Biochemist: This site mixes exposed hydrocarbon with acidic side chains, across a helix and neighbouring strands. How does a binder cover the greasy parts while satisfying the charges and backbone groups beside them?

The target, a gamma-glutamylcyclotransferase AIG2-like domain-containing protein from Hymenobacter, is: MLGHLQFRALSPDEQTAYVFIYGTYLAQRYELEYGINLYHLDTFFCEVWVCQVQSEVVRLRSFTSRQPLLPYAALVRLPAL

The starting nanobody is: QVQLVESGGGLVRPGGSLRLSCAASGSTLRIYVFGWYRQAPGKQRELVARILGASIIDYADSVKGRFTISRDNAKNAVYLQMNSLKPEDTAVYYCNARNVRRIGEDYWGQGTQVTVSS

Predicted structure:
Amino acid sequence: MLGHLQFRALSPDEQTAYVFIYGTYLAQRYELEYGINLYHLDTFFCEVWVCQVQSEVVRLRSFTSRQPLLPYAALVRLPAL
Amino acid sequence: QVQLVESGGGLVRPGGSLRLSCAASGSTLRIYVFGWYRQAPGKQRELVARILGASIIDYADSVKGRFTISRDNAKNAVYLQMNSLKPEDTAVYYCNARNVRRIGEDYWGQGTQVTVSS
């Protein structure tokens, strides 16, 4: 498994593929037209932001701190927002 | 828009080897995760191996140490080297390409039969 710094050295496409292969899905949240999927990757977390209109990955945000996890603690999974 | 053609299947004795090839064509192939899947009669299709770049490779537990996936970007080809073949490896083997940027965009080849029998 890559450490966080090694992961961040990958290209965005490689990061997305790495998350698909090695990531453990934890939760989902929504922000405007984006679906945001949270994954755990051994020593860090990664959000994958998907434009729901185009079904396209538009952003990855990886982190080791707990603050970006706060929105997930308050969420209940819903069929739609 | 991505076309996949498998080859290299056939009949082989237990302990033998085969090399499957997947010829890929299309405009931009570097954003795809390529994989080999297999389906035996009466079973669900299962992952065998997948690859994006040299360091992002995943194998099913049942084939680790026996099968090797590789990719030649210059030839737009993906390979599956299958060694120490067992009767339980008998299946139709499919090449798959999954777009890492666009959710739900997958392409499949027609499949190639691998039969491992005495």
């Amino acid at each position: 498994m890559l450490g966080h710094l090694q992961f961040r050295a990958l290209s965005p496409d490689e990061q997305t593929a790495y998350v698909f292969i090695y990531g453990t899905y934890l939760a989902q949240r929504y922000e405007l037209e984006y679906g945001i999927n949270l994954y755990h990757l051994d020593t860090f977390f990664c959000e994958v932001w998907v434009c729901q209109v185009q079904s396209e990955v538009v952003r990855l945000r990886s982190f080791t701190s707990r603050q970006p996890l706060l929105p997930y603690a308050a969420l209940v999974r819903l069929p739609a927002l | 828009q991505v076309q996949l053609v498998e080859s290299g299947g056939g009949l082989v004795r237990p302990g033998g080897s085969l090399r499957l090839s997947c010829a890929a064509s299309g405009s931009t192939l570097r954003i795809y995760v390529f994989g080999w899947y297999r389906q035996a009669p009466g079973k669900q299709r299962e992952l065998v191996a997948r690859i994006l770049g040299a360091s992002i490779i995943d194998y099913a537990d049942s084939v680790k140490g026996r099968f090797t996936i590789s990719r030649d970007n210059a030839k737009n080809a993906v390979y599956l080297q299958m060694n120490s073949l067992k009767p339980e490896d008998t299946a139709v083997y499919y090449c798959n390409a999954r777009n890492v940027r666009r959710i739900g965009e997958d392409y499949w080849g027609q499949g190639t039969q691998v039969t491992v029998s005495s």

Structural biologist: Nothing here is measured; every structure and effect on binding is a model's prediction. Numbering is sequential along each chain, without an antibody scheme. Initially, the binder's CDR1 and CDR2 loops meet the target helix around Ala17 and Ile21, while CDR3 reaches from Asp13 to the strand carrying Ser55, Glu56 and Val57.

Biochemist: How does I31A+R101S+R102Q affect recognition of the target?

Structural biologist: Predicted recognition suffers, and the variant has no reliable placement. Ile31 in CDR1 only grazes target Asp13, but the CDR3 residues Arg101 and Arg102 form salt bridges with Asp13 and Glu56. Removing both positive charges may be the cost, though the substitutions cannot be separated.

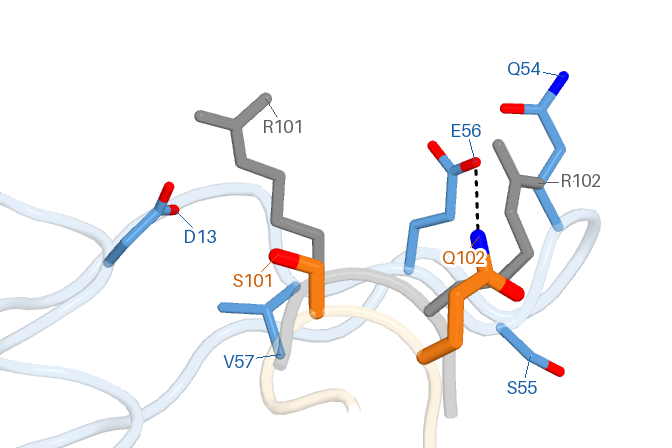
R101S and R102Q near target Asp13, Glu56 and Val57, with old side chains gray, new ones orange and target residues blue. Here and below, any dashes link polar atoms that lie close in one sampled model; the text counts only contacts that most of the models share.

Biochemist: Is the R102K variant worse at binding than the starting design?

Structural biologist: No, they are comparable in the prediction. Lysine keeps the charge and rests against target Glu56 without the salt bridge, so that particular bridge seems dispensable. Arg102 stays.

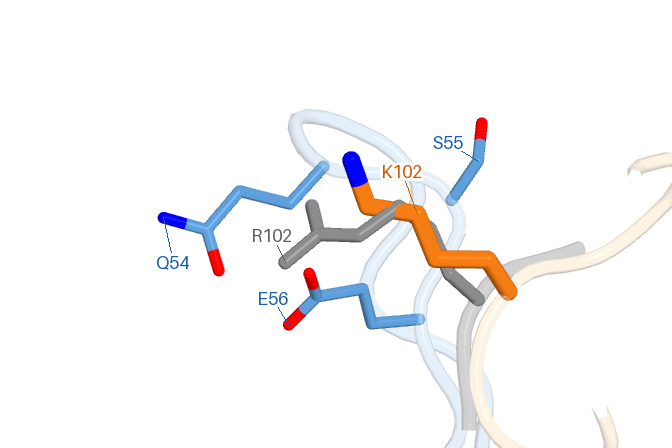
R102K beside target Gln54, Ser55 and Glu56.

Biochemist: Does binding rise after V33I?

Structural biologist: Yes, it is predicted to rise. In CDR1, Val33 contacts only target Ala17, whereas isoleucine also reaches Phe20 and Ile21. Its extra carbon probably fills space against this hydrophobic face of the helix. This becomes the best design so far.

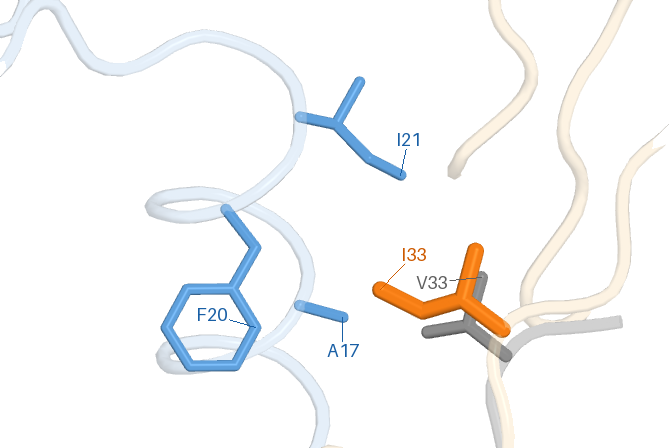
V33I with target Ala17, Phe20 and Ile21.

Biochemist: What does N99R do to affinity?

Structural biologist: It reduces predicted affinity. Asn99 in CDR3 merely brushes target Phe20, and arginine finds no lasting partner. Binder Arg101 gains contact with Thr16 and Val57, but Ile33 loses Phe20 and Ile21, and Ile103 loses Phe20. The damage looks indirect, perhaps through a shifted loop, and Asn99 stays.

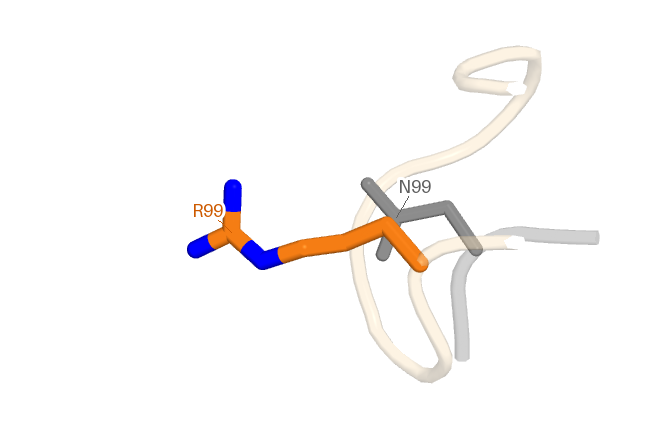
N99R, with no target residue close enough to be drawn.

Biochemist: Does the binder bind better with R98G?

Structural biologist: No, it is expected to bind worse. Arg98 in CDR3 lies against target Phe20, and glycine has no side chain to do so. Binder Leu52 picks up Glu14, but that apparently cannot compensate for uncovering the ring and perhaps loosening the loop.

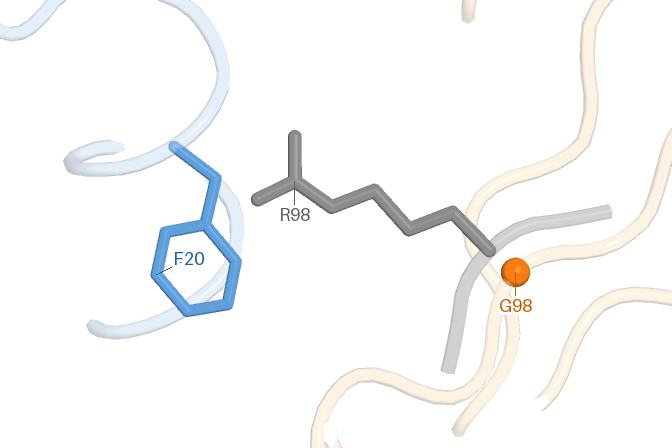
R98G beside target Phe20.

Biochemist: Is binding lost with R30G+R98G+I103L?

Structural biologist: Yes, modelled binding declines. Position 30 in CDR1 has no stable contact either way. In CDR3, Leu103 keeps isoleucine's contacts with target Phe20, Val50 and Val57 and its backbone hydrogen bond to Ser55. Gly98 again gives up Phe20, while binder Ile33 loses Phe20 and Ile21, and Val100 loses Ala17. Since R98G is harmful alone, the other substitutions need not be to blame.

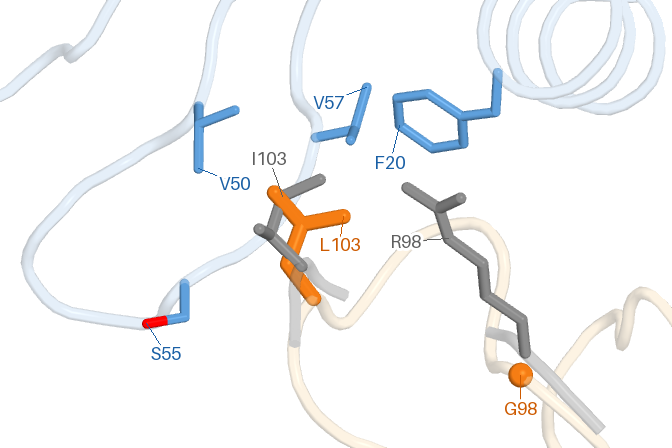
I103L and R98G with target Phe20, Val50, Ser55 and Val57.

Biochemist: What is the effect of I56L+V100Y+R101V on recognition?

Structural biologist: Predicted recognition suffers badly, with no dependable binding arrangement. Ile56 in CDR2 normally touches target Glu14, and Val100 in CDR3 sits against Asp13, Thr16 and Ala17. Tyrosine may crowd that spot, and Val101 cannot form a salt bridge with Asp13, but the share of each is unknown.

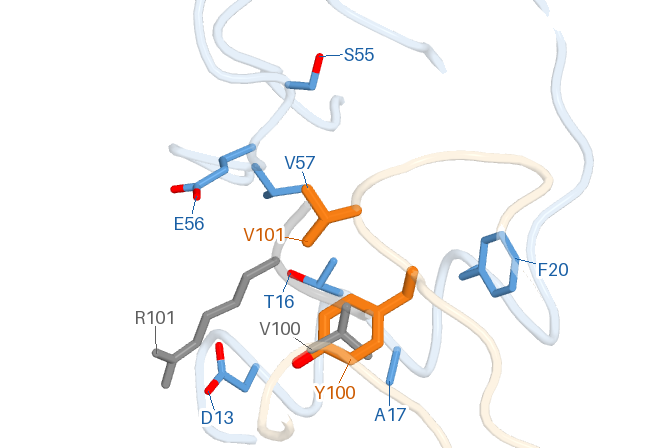
V100Y and R101V near target Asp13, Thr16, Ala17 and Val57.

Biochemist: Is the N99M variant worse at binding than the best design so far?

Structural biologist: Yes, it is predicted to be far worse, and its position on the target is uncertain. Asn99's faint contact with target Phe20 does not explain this. With both arginine and methionine faring poorly, I suspect the small, polar asparagine helps shape CDR3.

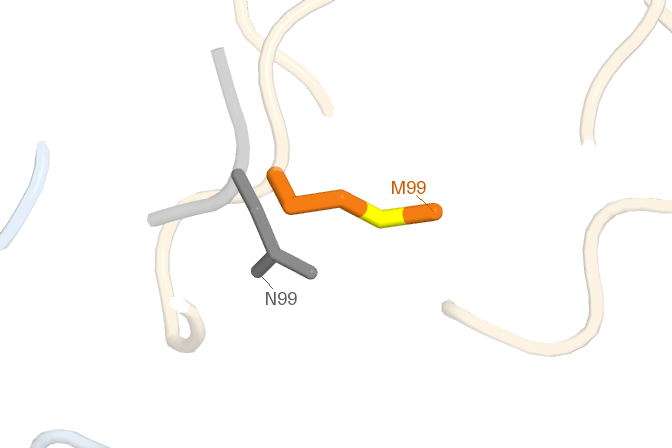
N99M, with no target residue near enough to appear.

Biochemist: Does binding rise after I56W?

Structural biologist: No, computed binding falls, and no convincing placement emerges. Ile56 rests on target Glu14, and the broad, rigid indole of tryptophan may be hard to accommodate between CDR2 and the helix.

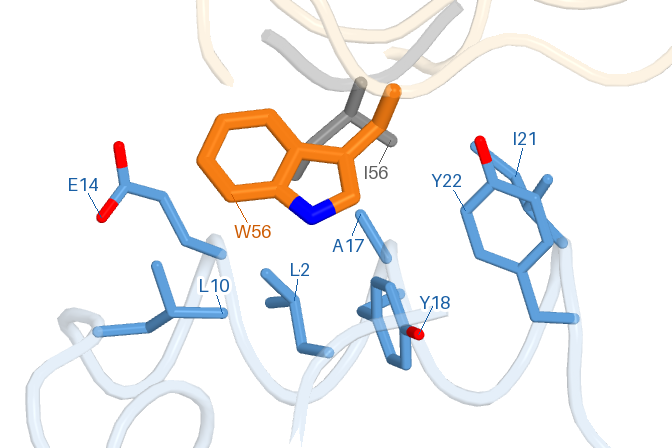
I56W with target residues including Glu14, Tyr18, Ile21 and Tyr22.

Biochemist: What does I33A do to affinity?

Structural biologist: It sharply reduces predicted affinity and leaves the complex poorly defined. A methyl group presumably cannot span target Ala17, Phe20 and Ile21 as isoleucine does. The order here, alanine below valine below isoleucine, suggests that filling this hydrophobic space matters.

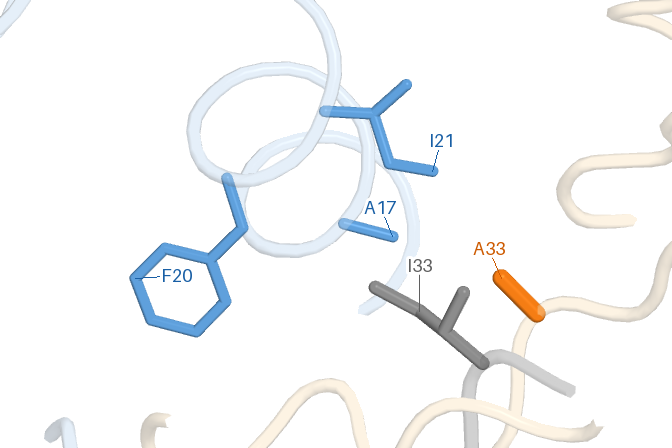
I33A facing target Ala17, Phe20 and Ile21.

Biochemist: Does the binder bind better with D58S?

Structural biologist: No, about the same in the model. Asp58 in CDR2 leans on target Ile21, while serine only skims Ile21 and Tyr22, and binder Leu52 gains Glu14. Asp58 has no salt bridge to lose, which may explain the tolerance. The substitution is not kept.

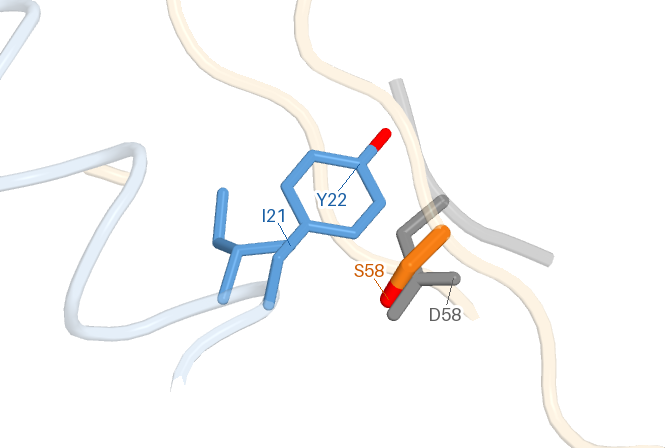
D58S near target Ile21 and Tyr22.

Biochemist: Is binding lost with V100T?

Structural biologist: Yes, binding is predicted to decline. Threonine retains target Thr16 and Ala17 but loses Asp13. It has nearly valine's shape, with a hydroxyl replacing a methyl, so the likely penalty is a polar group shielded from water without gaining a hydrogen bond to the target.

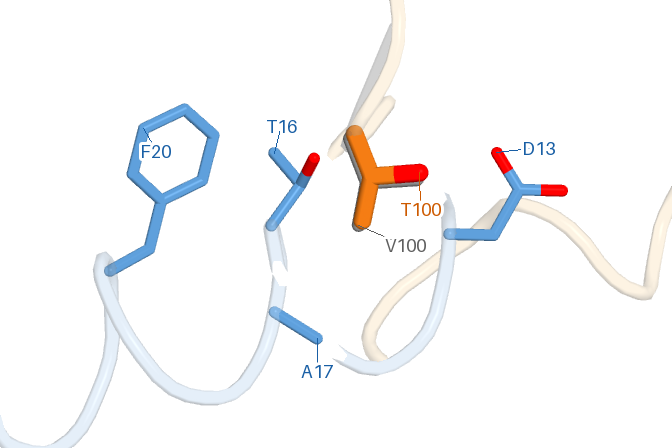
V100T against target Asp13, Thr16, Ala17 and Phe20.

Biochemist: How does R101M affect recognition?

Structural biologist: Recognition suffers greatly in the prediction, and the binder has no trustworthy placement. Arg101 pairs with target Asp13 through its side chain and with Val57 through its backbone. Methionine offers length and the same backbone but no charge, which points to the salt bridge as important.

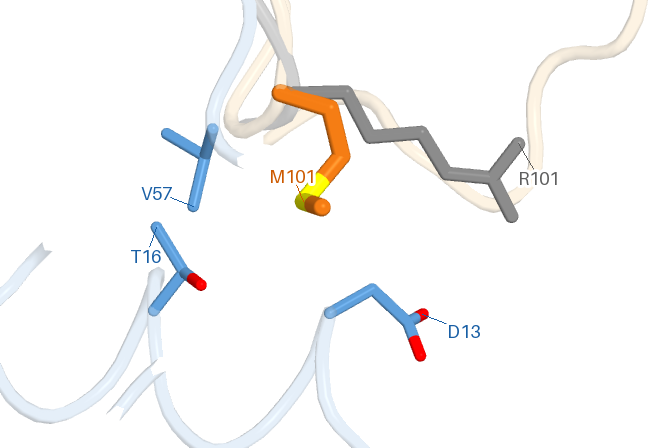
R101M with target Asp13, Thr16 and Val57.

Biochemist: Is R98A+N99L+R102A worse at binding than the best design so far?

Structural biologist: Yes, far worse by prediction, without a credible arrangement on the target. Ala98 shortens the side chain covering target Phe20, and Leu99 replaces an asparagine already sensitive to change. Arg102 only grazes Gln54, Ser55 and Glu56 in the best design so far, so I suspect the other substitutions more, without proof.

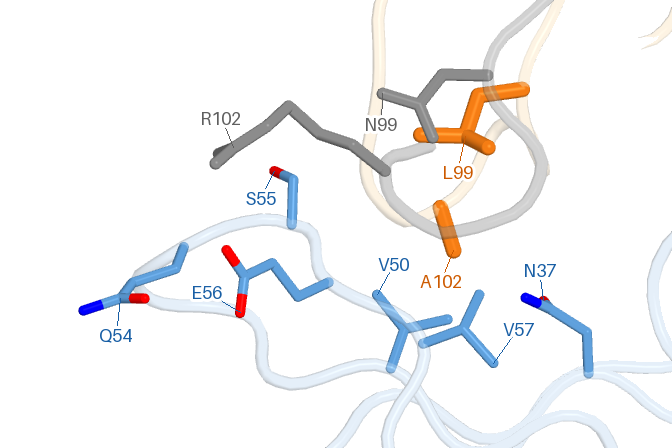
R102A and N99L, laid onto the earlier design's pose, with target residues including Gln54, Ser55 and Glu56.

Biochemist: Does binding rise after V100R+R101K+I103L?

Structural biologist: No, predicted binding falls steeply, and the placement is unreliable. Arg100 puts a long, charged side chain where valine fits against the target helix. Lys101 keeps its charge but may not pair with Asp13 as arginine does. Leu103 preserved its contacts in an earlier variant, making it a weaker suspect.

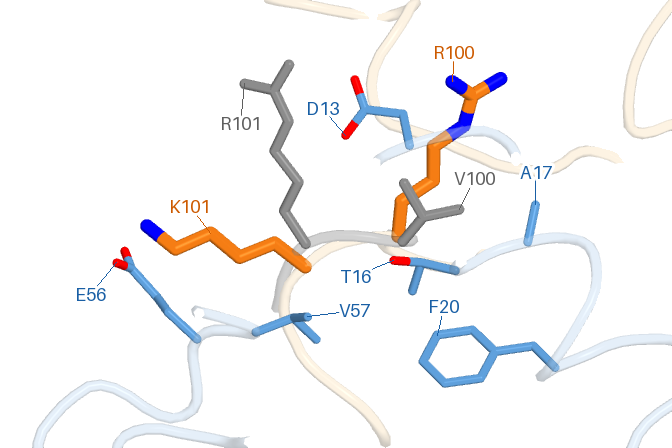
R101K and V100R, laid onto the earlier design's pose, near target Asp13, Thr16, Ala17 and Val57.

Biochemist: What does L52F+S55D+R98F do to affinity?

Structural biologist: It raises predicted affinity greatly. In CDR2, Leu52 touches only target Ala17, whereas Phe52 covers Asp13, Glu14 and Ala17. The binder's position 55, also in CDR2, makes no lasting contact as serine or aspartate. Phe98 keeps the contact with target Phe20, and binder Ile56 gains Tyr22. Broader coverage of the helix and a ring against a ring are plausible reasons, though neither is isolated. All three substitutions carry forward into the best design so far.

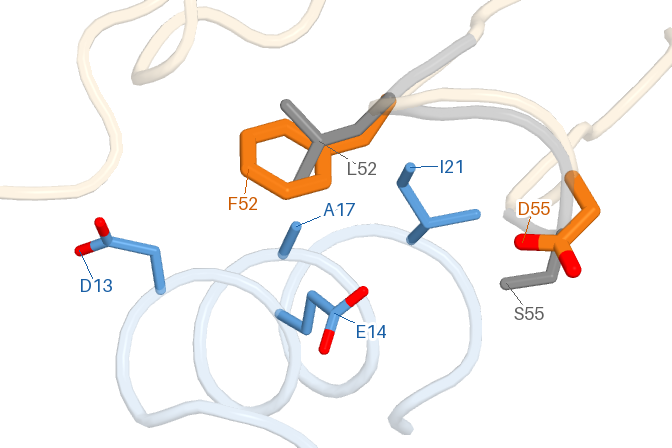
L52F and S55D with target Asp13, Glu14, Ala17 and Ile21.

Biochemist: Does the binder bind better with I31L+V100Y+R102V?

Structural biologist: No, it is expected to bind much worse. Leu31 loses a faint contact with target Asp13. Tyr100 hydrogen-bonds to Asp13 and reaches Phe20 but leaves Ala17, while binder Ile33 loses Phe20. Val102 gives up the Glu56 salt bridge and Gln54 backbone hydrogen bond that Arg102 makes in the best design so far. The tyrosine may displace useful packing, so a new hydrogen bond is no guarantee of improvement.

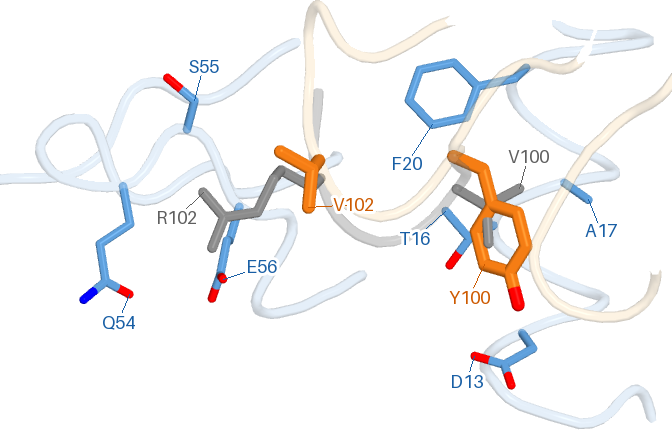
V100Y and R102V with target residues including Asp13, Phe20, Gln54 and Glu56.

Biochemist: Is binding lost with I56Y+I57L+R101N?

Structural biologist: Yes, it declines in the model. In CDR2, Tyr56 adds target Tyr18 to its contacts with Glu14 and Tyr22, and Leu57 keeps the backbone hydrogen bond to Tyr22, but binder Asp58 loses Ile21. Asn101 retains the backbone bond to Val57 while trading the Asp13 salt bridge for a neutral hydrogen bond. That trade is a likely cost, consistent with R101M.

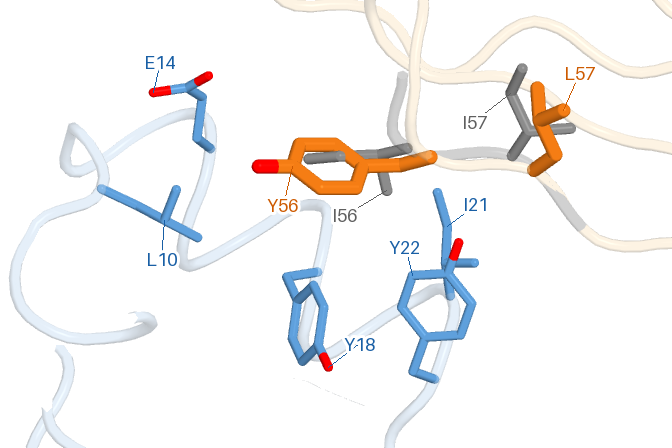
I56Y and I57L near target Glu14, Tyr18, Ile21 and Tyr22.

Biochemist: How does R50E+D58E+R101K affect recognition?

Structural biologist: Predicted recognition suffers severely, with no well-defined complex. Arg50 in CDR2 lies against target Ile21 and hydrogen-bonds to its backbone, and glutamate cannot donate that bond. Glu58 lengthens another acid beside Ile21, and Lys101 alters the partner of Asp13. Reversing a charge near an acidic site looks unfavorable, but no single substitution can be blamed.

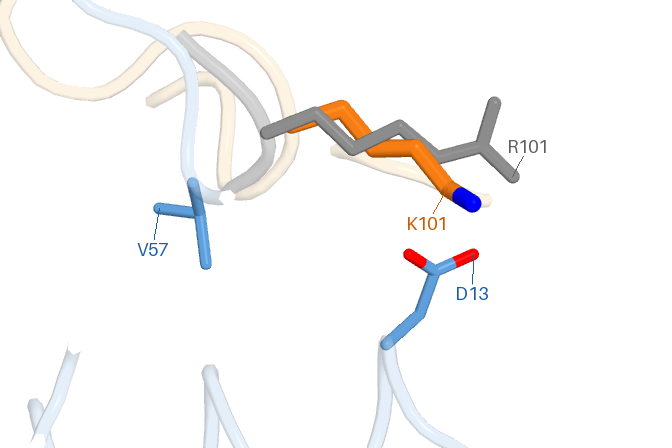
R101K, laid onto the earlier design's pose, with target Asp13 and Val57.

Biochemist: Which design is best overall?

Structural biologist: The one carrying V33I+L52F+S55D+R98F. It is predicted to bind far better than the start, with a confidently modelled interface.

Its sequence is: QVQLVESGGGLVRPGGSLRLSCAASGSTLRIYIFGWYRQAPGKQRELVARIFGADIIDYADSVKGRFTISRDNAKNAVYLQMNSLKPEDTAVYYCNAFNVRRIGEDYWGQGTQVTVSS

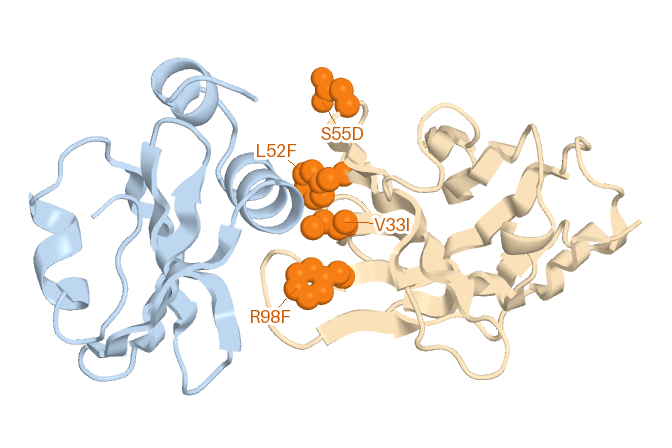
The whole final complex, with the target pale blue, the binder pale orange and side chains that differ from the start as orange spheres.

Biochemist: What does this target want from a binder?

Structural biologist: The predictions favor close hydrophobic coverage of its helix. That means binder Ile33 against Ala17, Phe20 and Ile21, and compact, nonpolar Val100 against Asp13, Thr16 and Ala17. Phe52 over the helix and Phe98 on Phe20 are favored as part of a combination, and Ile103 links Phe20 to Val50 and Val57.

They also favor arginine at binder position 101 for target Asp13. The best design adds backbone hydrogen bonds from binder residues 101 and 103 to the target strand and from 57 to Tyr22, with Arg50 holding the Ile21 backbone. Positions 58 and 102 look more forgiving, having accepted serine and lysine respectively.

The predictions argue against shrinking 33, stripping 98 to glycine, putting tryptophan at 56, making 100 polar or removing the charge at 101. Bulky residues at 100 also look unfavorable, though they appear only in combinations. Finally, they favor keeping Asn99, which hardly meets the target yet tolerates none of the replacements tried.